Side-chain edits at the interface between a nanobody and an Hpt domain

The target is an Hpt domain-containing protein from Neorhodopirellula lusitana: MTDEMVQRFSVALARLAGDEDLLIAMATMVTDDAPEVIVRLEQQLEQTEMEEAAASAHKLKGMLSTFETDSPVAELEEVVHAARGGNSRQASESFQACRAPIHELLREIAALKN

The starting binder is a nanobody, numbered sequentially along its chain: EVQLQESGGGLVQAGGSLRLSCAASGRTFLIDSMGWFRQAPGKEREFVAEINLISGRKYYADSVKGRFTISRDNAKNTVYLQMNSLKPEDTAVYYCAADLIDFSGDYYWGQGTQVTVSS

Here is the predicted structure of the unmutated complex.
Amino acid sequence: MTDEMVQRFSVALARLAGDEDLLIAMATMVTDDAPEVIVRLEQQLEQTEMEEAAASAHKLKGMLSTFETDSPVAELEEVVHAARGGNSRQASESFQACRAPIHELLREIAALKN
Amino acid sequence: EVQLQESGGGLVQAGGSLRLSCAASGRTFLIDSMGWFRQAPGKEREFVAEINLISGRKYYADSVKGRFTISRDNAKNTVYLQMNSLKPEDTAVYYCAADLIDFSGDYYWGQGTQVTVSS
């Protein structure tokens, strides 16, 4: 990993006791799986399947929380809880607000694989 | 691993109060959030309350807002649910849940504690 990557993910590395190989293995799994979870979440929000959307948003939050616990991952909590409350408009709006930052985070995570 | 142990359930008359506790042990530094779900007979498990241990933000189901309060004791890795103005509809098994920073996106669950509210 480069010095910039180590600094960007220093909190995540500390949680893993400095194990860079484990962080890279987790990055591989997240970048392989997260796009499908995002597609599923978007479909569930569009179809107002709020119980399922809450579960998908929670899954996505958990997958990303290894790498980042603050923004944009923290905003997925708002999606989870809006969906749990049956507030379909708020759930969709909250996800749209963090969608682009989440894809940027995924690009940063994908860079660890190199 | 993380282990969760609930306590404080019991029988109470409508309008009464109970306080549930959930003590976490093991690799507790991995815990991002802790909370409570409940399951009444013949119904699906439903969300009750959650506290994010990093940000301190608290969330409640609409059915319990204003009556239930979630709180934490950082020194003991323990989360509490203060349940006031209890109604027969609150009768359920209450489960502690922990959300870990562990890739999985799944909750870790306690064994549950029974709360029964008589009319």
């Amino acid at each position: 990993m480069t010095d910039e990557m180590v600094q960007r993910f220093s909190v995540a590395l500390a949680r893993l006791a400095g194990d860079e190989d484990l962080l890279i293995a987790m990055a591989t799994m997240v970048t392989d799986d997260a796009p499908e979870v995002i597609v599923r979440l978007e479909q569930q929000l569009e179809q107002t399947e709020m119980e399922e959307a809450a579960a998908s948003a929670h899954k996505l939050k958990g997958m990303l929380s290894t790498f980042e616990t603050d923004s944009p991952v923290a905003e997925l909590e708002e999606v989870v809880h809006a969906a749990r409350g049956g507030n379909s408009r708020q759930a969709s709006e909250s996800f749209q607000a963090c969608r682009a930052p989440i894809h940027e985070l995924l690009r940063e995570i994908a860079a660890l694989k190199n | 691993e993380v282990q969760l142990q609930e306590s404080g359930g019991g029988l109470v008359q409508a309008g009464g109060s109970l306080r549930l506790s959930c003590a976490a042990s093991g690799r507790t530094f991995l815990i991002d959030s802790m909370g409570w779900f409940r399951q009444a007979p013949g119904k699906e498990r439903e969300f009750v309350a959650e506290i994010n241990l990093i940000s301190g933000r608290k969330y409640y189901a609409d059915s319990v807002k204003g009556r239930f309060t979630i709180s934490r004791d950082n020194a003991k890795n323990t989360v509490y649910l203060q349940m006031n103005s209890l109604k027969p509809e609150d009768t359920a098994v209450y489960y502690c849940a922990a959300d870990l920073i562990d890739f999985s996106g799944d909750y870790y669950w306690g064994q549950g504690t029974q709360v029964t509210v008589s009319s």

The site is largely helical. The binder's CDR2 loop and nearby framework face target Glu77, Glu78, His81 and Arg84, while CDR3 runs along the target from His58 to Thr66 and reaches a hydrophobic patch at Met29 and Val30. From CDR1, Asp32 pairs with target Lys61. All structures and binding outcomes described here are computed predictions, not measurements. Each mutant is made from, and compared with, the running best, initially the starting design.

The Y59T/L100P mutant ranks far worse. In the starting binder, Tyr59 in CDR2 hydrogen-bonds to target Glu77 and Glu78 and rests against His81, whereas Leu100 in CDR3 only grazes target Ser65. The mutant cannot be placed reliably, so the cause is uncertain: threonine may lack the necessary reach, or proline may distort CDR3.

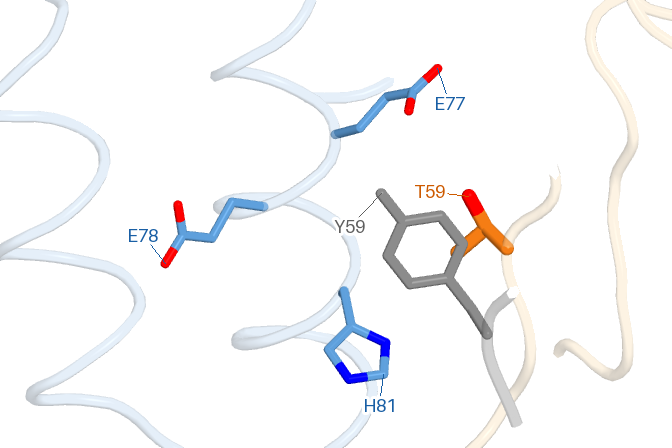
Y59T beside target Glu77, Glu78 and His81, with the old side chain in gray, the new one in orange and target residues in blue. Throughout, dashed lines are the polar contacts of just the one model drawn; only those that persist from model to model count as bonds in the text.

Y59L/Y107P is predicted to destabilize the complex greatly. Besides Tyr59, the binder gives up Tyr107 in CDR3, which lies against target His58 and hydrogen-bonds to Arg84. No dependable pose emerges, and neither new side chain offers an aromatic ring or a hydroxyl.

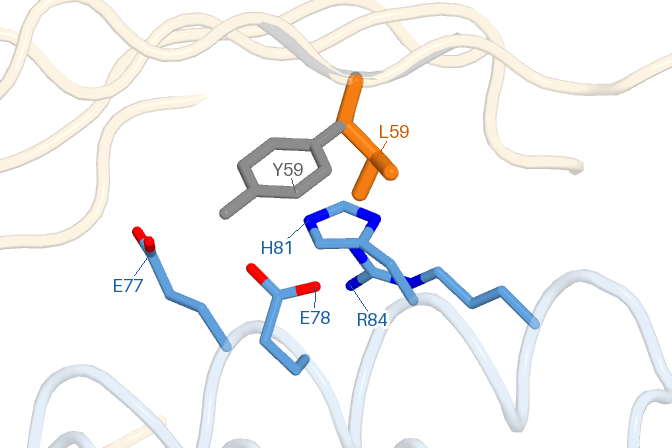
Y59L, laid onto the earlier design's pose, with target Glu77, Glu78, His81 and Arg84.

With R57L/I101R, the modelled interface deteriorates. Leu57 in CDR2 cannot keep the arginine's salt bridge to target Glu78. In CDR3, Ile101 sits against target Arg15 and Ser65, and its replacement brings a positive charge close to Arg15. Both electrostatic changes plausibly contribute.

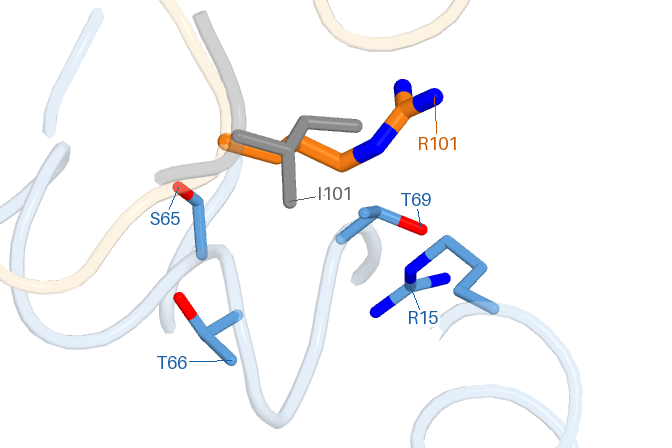
I101R near target Arg15, Ser65, Thr66 and Thr69.

Y59D/Y107Q gives a large predicted loss. Both binder tyrosines become smaller polar residues, and no trustworthy arrangement of the complex results. Polarity alone seems unable to replace rings lying against target His81 and His58, and the aspartate may also be repelled by the target's glutamates.

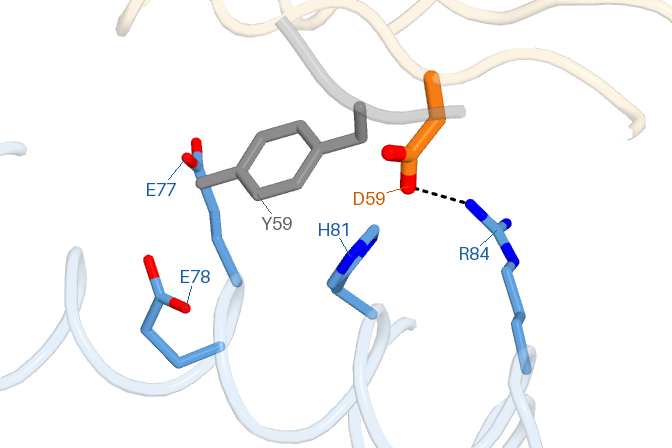
Y59D with target Glu77, Glu78, His81 and Arg84.

The G105L/Y107N mutant is predicted to bind much more weakly. Binder Leu105 contacts target Lys59, but the glycine's backbone hydrogen bond to His58 is gone. Binder Asn107 hardly reaches target His58 and makes no bond to Arg84. The backbone bond from binder Ser104 to target Lys59 also disappears, suggesting that this stretch of CDR3 is displaced.

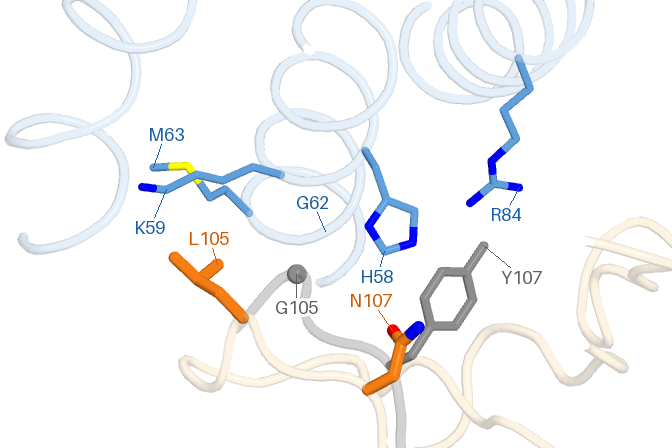
G105L/Y107N with target His58, Lys59 and Arg84.

Y59Q/D99I ranks far worse than the running best. Asp99 in CDR3 hydrogen-bonds to target His58 and forms a salt bridge with Lys61, neither of which an isoleucine side chain can do. Without a reliable pose, and with binder Tyr59 also replaced, the loss cannot be apportioned.

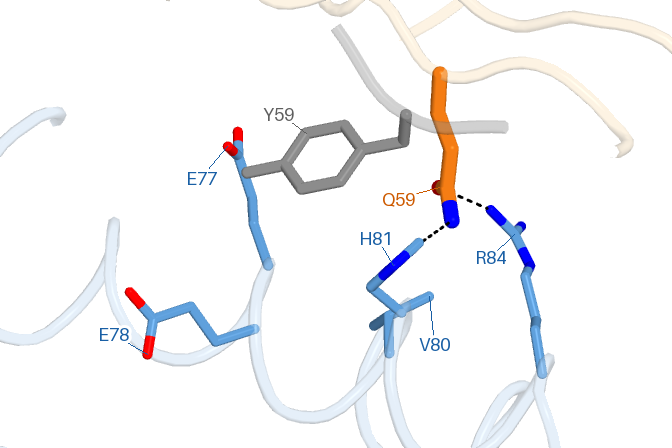
Y59Q among target Glu77, Glu78, Val80, His81 and Arg84.

I54L/D102E leaves the ranking essentially unchanged and is not carried forward. Leu54 in CDR2 meets target Thr69 more lightly than isoleucine does, and Glu102 in CDR3, like the aspartate before it, only skims the target around Thr66. These conservative edits appear to be tolerated.

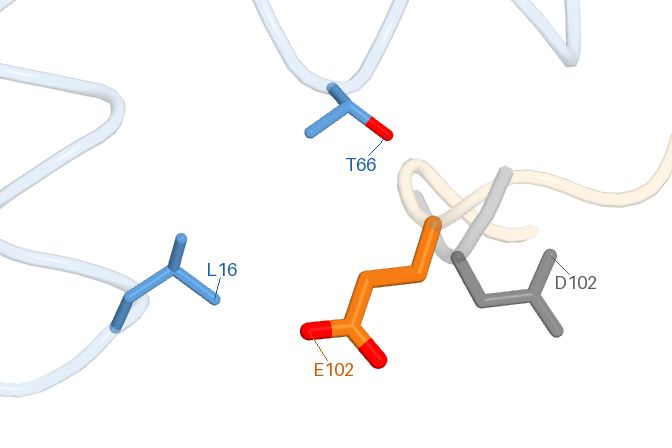
D102E near target Leu16 and Thr66.

For R57A/Y107R, the predicted loss is large. Alanine cannot supply the salt bridge from binder Arg57 to target Glu78, and binder Arg107 would put a positive charge where tyrosine bonds to target Arg84. Repulsion there is only an inference, since the mutant's placement is uncertain.

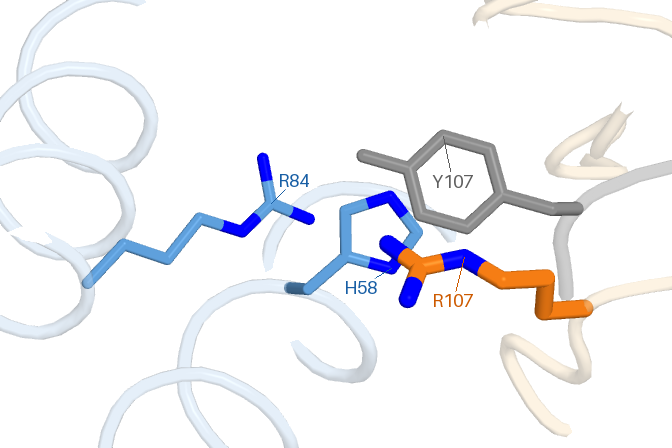
Y107R beside target His58 and Arg84.

D32Y/F103Y is predicted to stabilize the complex and becomes the running best. Binder Tyr32 exchanges the salt bridge with target Lys61 for packing against it, bonds to the backbone of Thr69, and removes a negative charge from beside Glu77. In CDR3, Tyr103 keeps the phenylalanine's contacts with target Met29 and Val30, adds Met63 and hydrogen-bonds to Asp33. Either tyrosine, or both, could account for the gain.

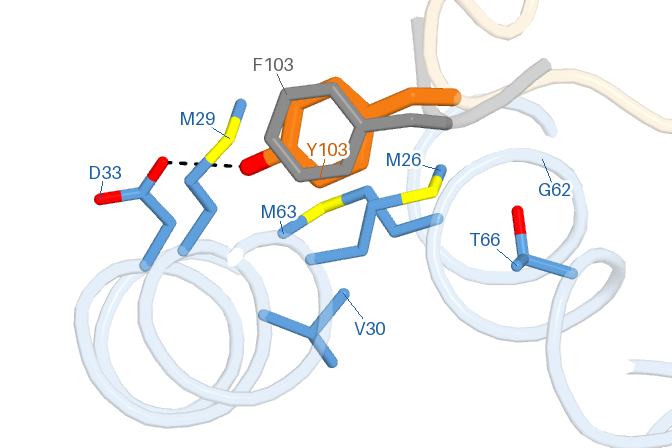
F103Y among target Met26, Met29, Val30, Asp33 and Met63.

With S55N/D102G, the modelled interface improves, and both edits are carried forward. Asn55 in CDR2 just brushes target Ala74, where serine has no lasting contact. Binder Gly102 replaces glancing contacts with a backbone hydrogen bond to target Ser65, and binder Ser104 settles against target Lys59 and Gly62. Glycine's flexibility may let the loop reseat, although binder Tyr103 loses target Met29, Val30 and Asp33.

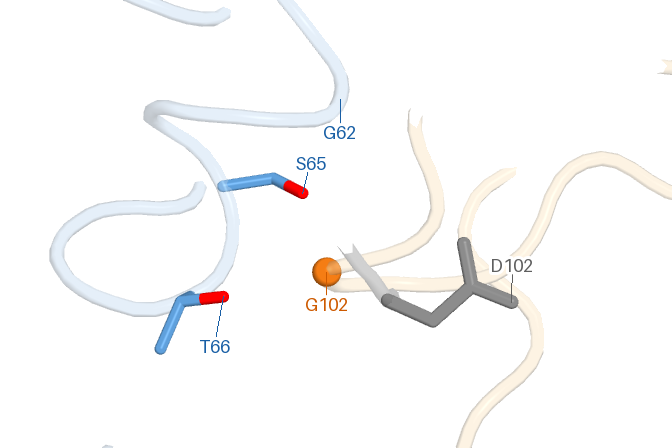
D102G beside target Gly62, Ser65 and Thr66.

I101L/Y103N is predicted to bind far more weakly. Binder Leu101 retains target Arg15 and Ser65 but not Thr69, and binder Tyr32 loses its bond to that same threonine. Binder Asn103 makes no persistent contact, though the tyrosine it replaces scarcely touches the target in the running best. The contacts only partly explain so large a loss.

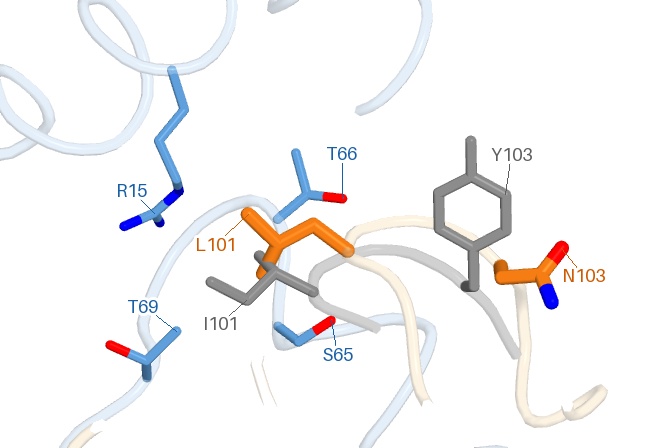
I101L/Y103N with target Arg15, Ser65, Thr66 and Thr69.

The Y32Q/G102L mutant ranks worse. Binder Gln32 hydrogen-bonds to target Ser65 but lacks the tyrosine's packing across Lys61, Thr69 and Glu77. Binder Leu102 reaches target Met26 while giving up the backbone bond to Ser65. The new contacts apparently do not compensate for the old.

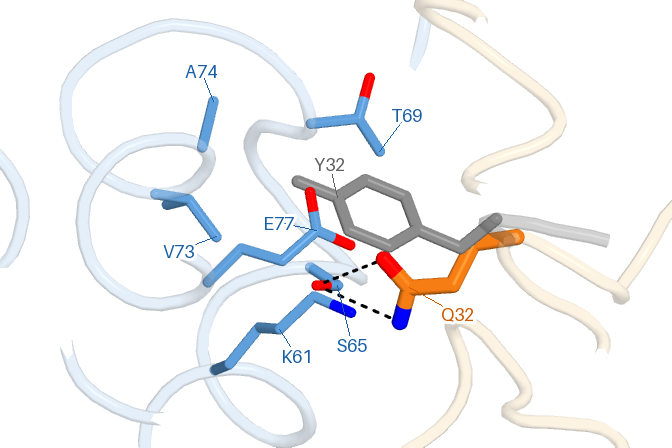
Y32Q with target Lys61, Ser65, Thr69 and Glu77.

Under I54G/Y59L, the modelled interface deteriorates sharply. Binder Gly54 has no side chain to lay against target Thr69, and binder Leu59 keeps target Glu77 but not Glu78 or His81. Framework residues Phe47 and Glu50 also lose their contacts with target Arg84, so Tyr59 may help seat this whole face of the binder.

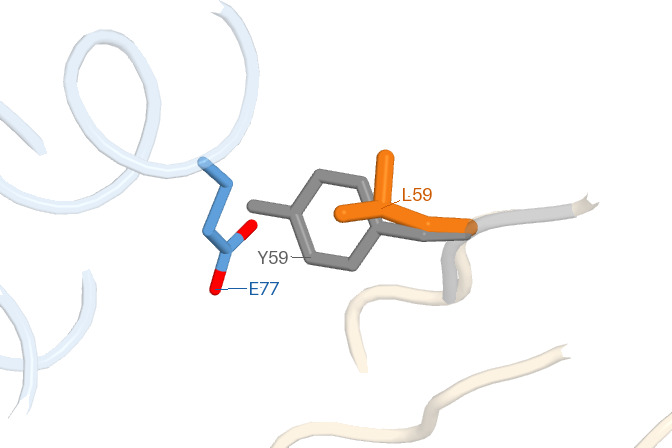
Y59L beside target Glu77, with the old binder laid onto the new pose.

R57M/Y59I is predicted to destabilize the complex severely. Uncharged Met57 in the binder forfeits the salt bridge to target Glu78. Binder Ile59 still lies against target Glu77 and His81 but cannot hydrogen-bond to Glu78, and the bridge from binder Glu50 to target Arg84 is again lost. Nonpolar contact alone seems insufficient on this charged surface.

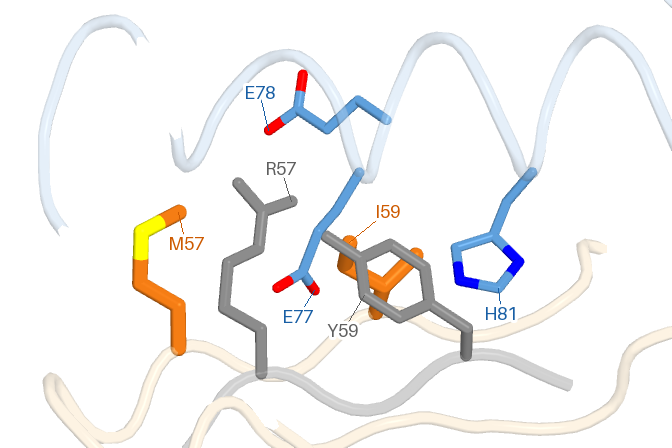
R57M/Y59I with target Glu77, Glu78 and His81.

Y32R/S104D ranks far worse. Salt bridges do form, from binder Arg32 to target Glu77 and from binder Asp104 to target Lys59. However, the arginine sits near the like charge of target Lys61 and lacks the bond to Thr69, while the aspartate loses serine's close fit against target Lys59, Gly62 and Met63. The new ion pairs may not repay these losses and the cost of shedding water.

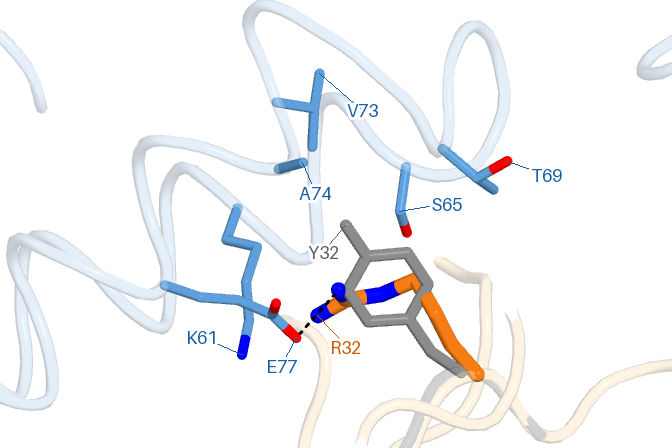
Y32R among target Lys61, Ser65, Thr69 and Glu77.

R57K/G102I brings a predicted loss. Binder Lys57 preserves the salt bridge to target Glu78, but binder Ile102 loses the backbone bond to target Ser65 and only grazes Met26 and Thr66. As in the mutant carrying G102L, binder Ile101 leaves target Thr69 and binder Ser104 leaves target Lys59 and Gly62. A bulky hydrophobic residue here may shift the loop unfavorably.

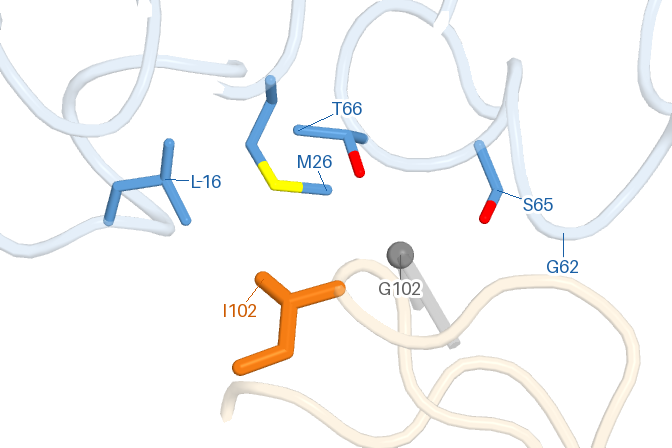
G102I near target Met26, Gly62, Ser65 and Thr66.

The Y32S/D99E mutant is predicted to bind much more weakly. Binder Glu99 reproduces the aspartate's interactions with target His58 and Lys61, whereas binder Ser32 keeps none of the tyrosine's contacts. The missing ring is the more visible explanation, though the longer glutamate could also strain CDR3.

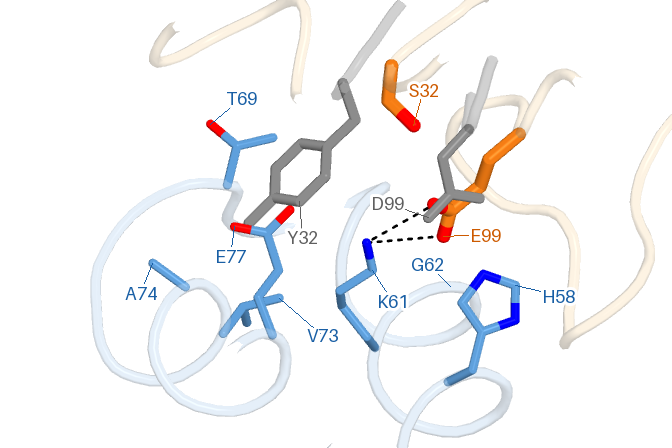
Y32S/D99E with target His58, Lys61, Thr69 and Glu77.

With I54N/I101F, the modelled interface deteriorates. Binder Phe101 covers target Arg15, Ser65 and Thr69, as isoleucine does. Binder Asn54, however, falls away from target Thr69, and binder Tyr32 loses its bond to that residue's backbone. The loss may therefore arise there, and need not mean that the new ring fits poorly.

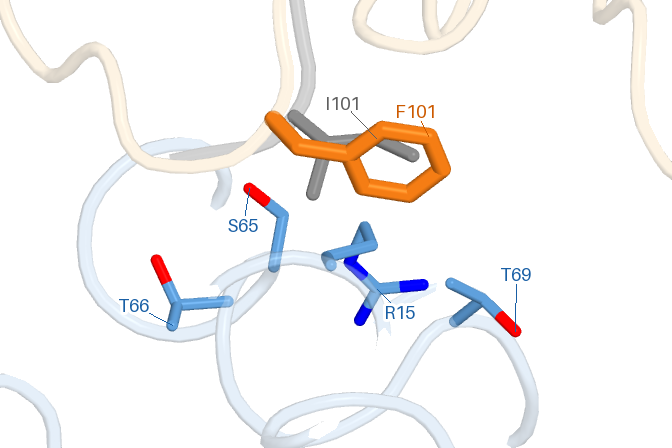
I101F against target Arg15, Ser65, Thr66 and Thr69.

I101Y/G102D is predicted to bind more tightly and becomes the running best. Binder Tyr101 keeps the packing against target Arg15, Ser65 and Thr69, a polar surface that may suit a ring bearing a hydroxyl. The restored binder Asp102 bonds through its backbone to target Thr66 in place of Ser65. Binder Tyr103 gains target Met26, while binder Tyr32 moves from target Lys61 and Thr69 to Ser65. Neither edit can be credited alone.

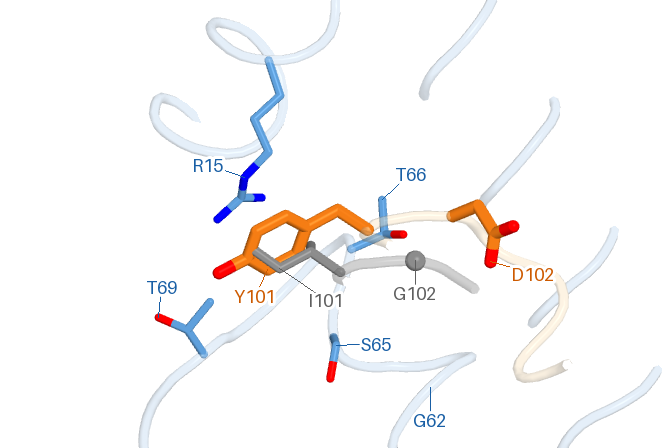
I101Y/G102D with target Arg15, Gly62, Ser65, Thr66 and Thr69.

The best design overall carries D32Y/S55N/I101Y/F103Y, ranks far better than the start and has a confidently predicted interface: EVQLQESGGGLVQAGGSLRLSCAASGRTFLIYSMGWFRQAPGKEREFVAEINLINGRKYYADSVKGRFTISRDNAKNTVYLQMNSLKPEDTAVYYCAADLYDYSGDYYWGQGTQVTVSS

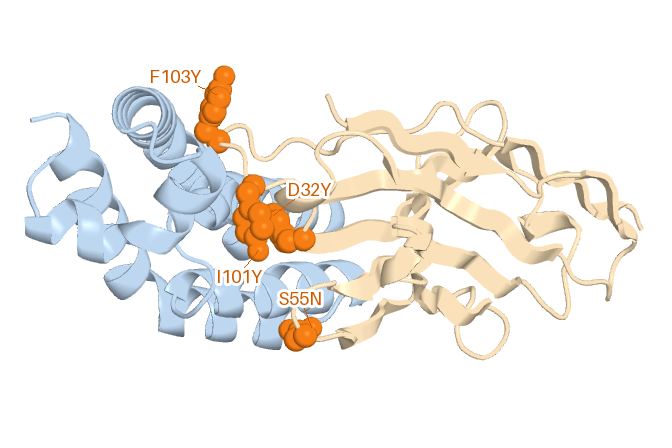
The whole final complex, with the target in pale blue, the binder in pale orange and side chains that differ from the start as orange spheres.

Taken together, the predictions favor a binder that meets this target with tyrosines, which combine broad packing with hydrogen bonding. Binder Tyr59 lies against target Glu77 and His81, and binder Tyr107 links target His58 and Arg84. Every mutant replacing either ranks far worse, although edits always come in pairs, so individual roles remain inferences. The favored design also has tyrosine at binder position 32, beside target Ser65; at 101, across target Arg15, Ser65 and Thr69; and at 103, on the target's hydrophobic Met26, Met29 and Val30.

Around these rings, the best model retains binder Phe47 and Glu50 at target His81 and Arg84, binder Asn52 at target Glu77, and binder Asp99 at target His58, with binder Ser104 and Asp106 engaging target Lys59. Binder position 102 contributes through its backbone and accepts glycine or aspartate, while serine at 104 and glycine at 105 appear to let CDR3 lie close to the helix. The predictions argue against trading the tyrosines for smaller or aliphatic residues, placing bulky hydrophobic side chains at binder positions 102 or 105, and bringing positive charge near target Arg15, Lys61 or Arg84, even where the edit also creates a salt bridge.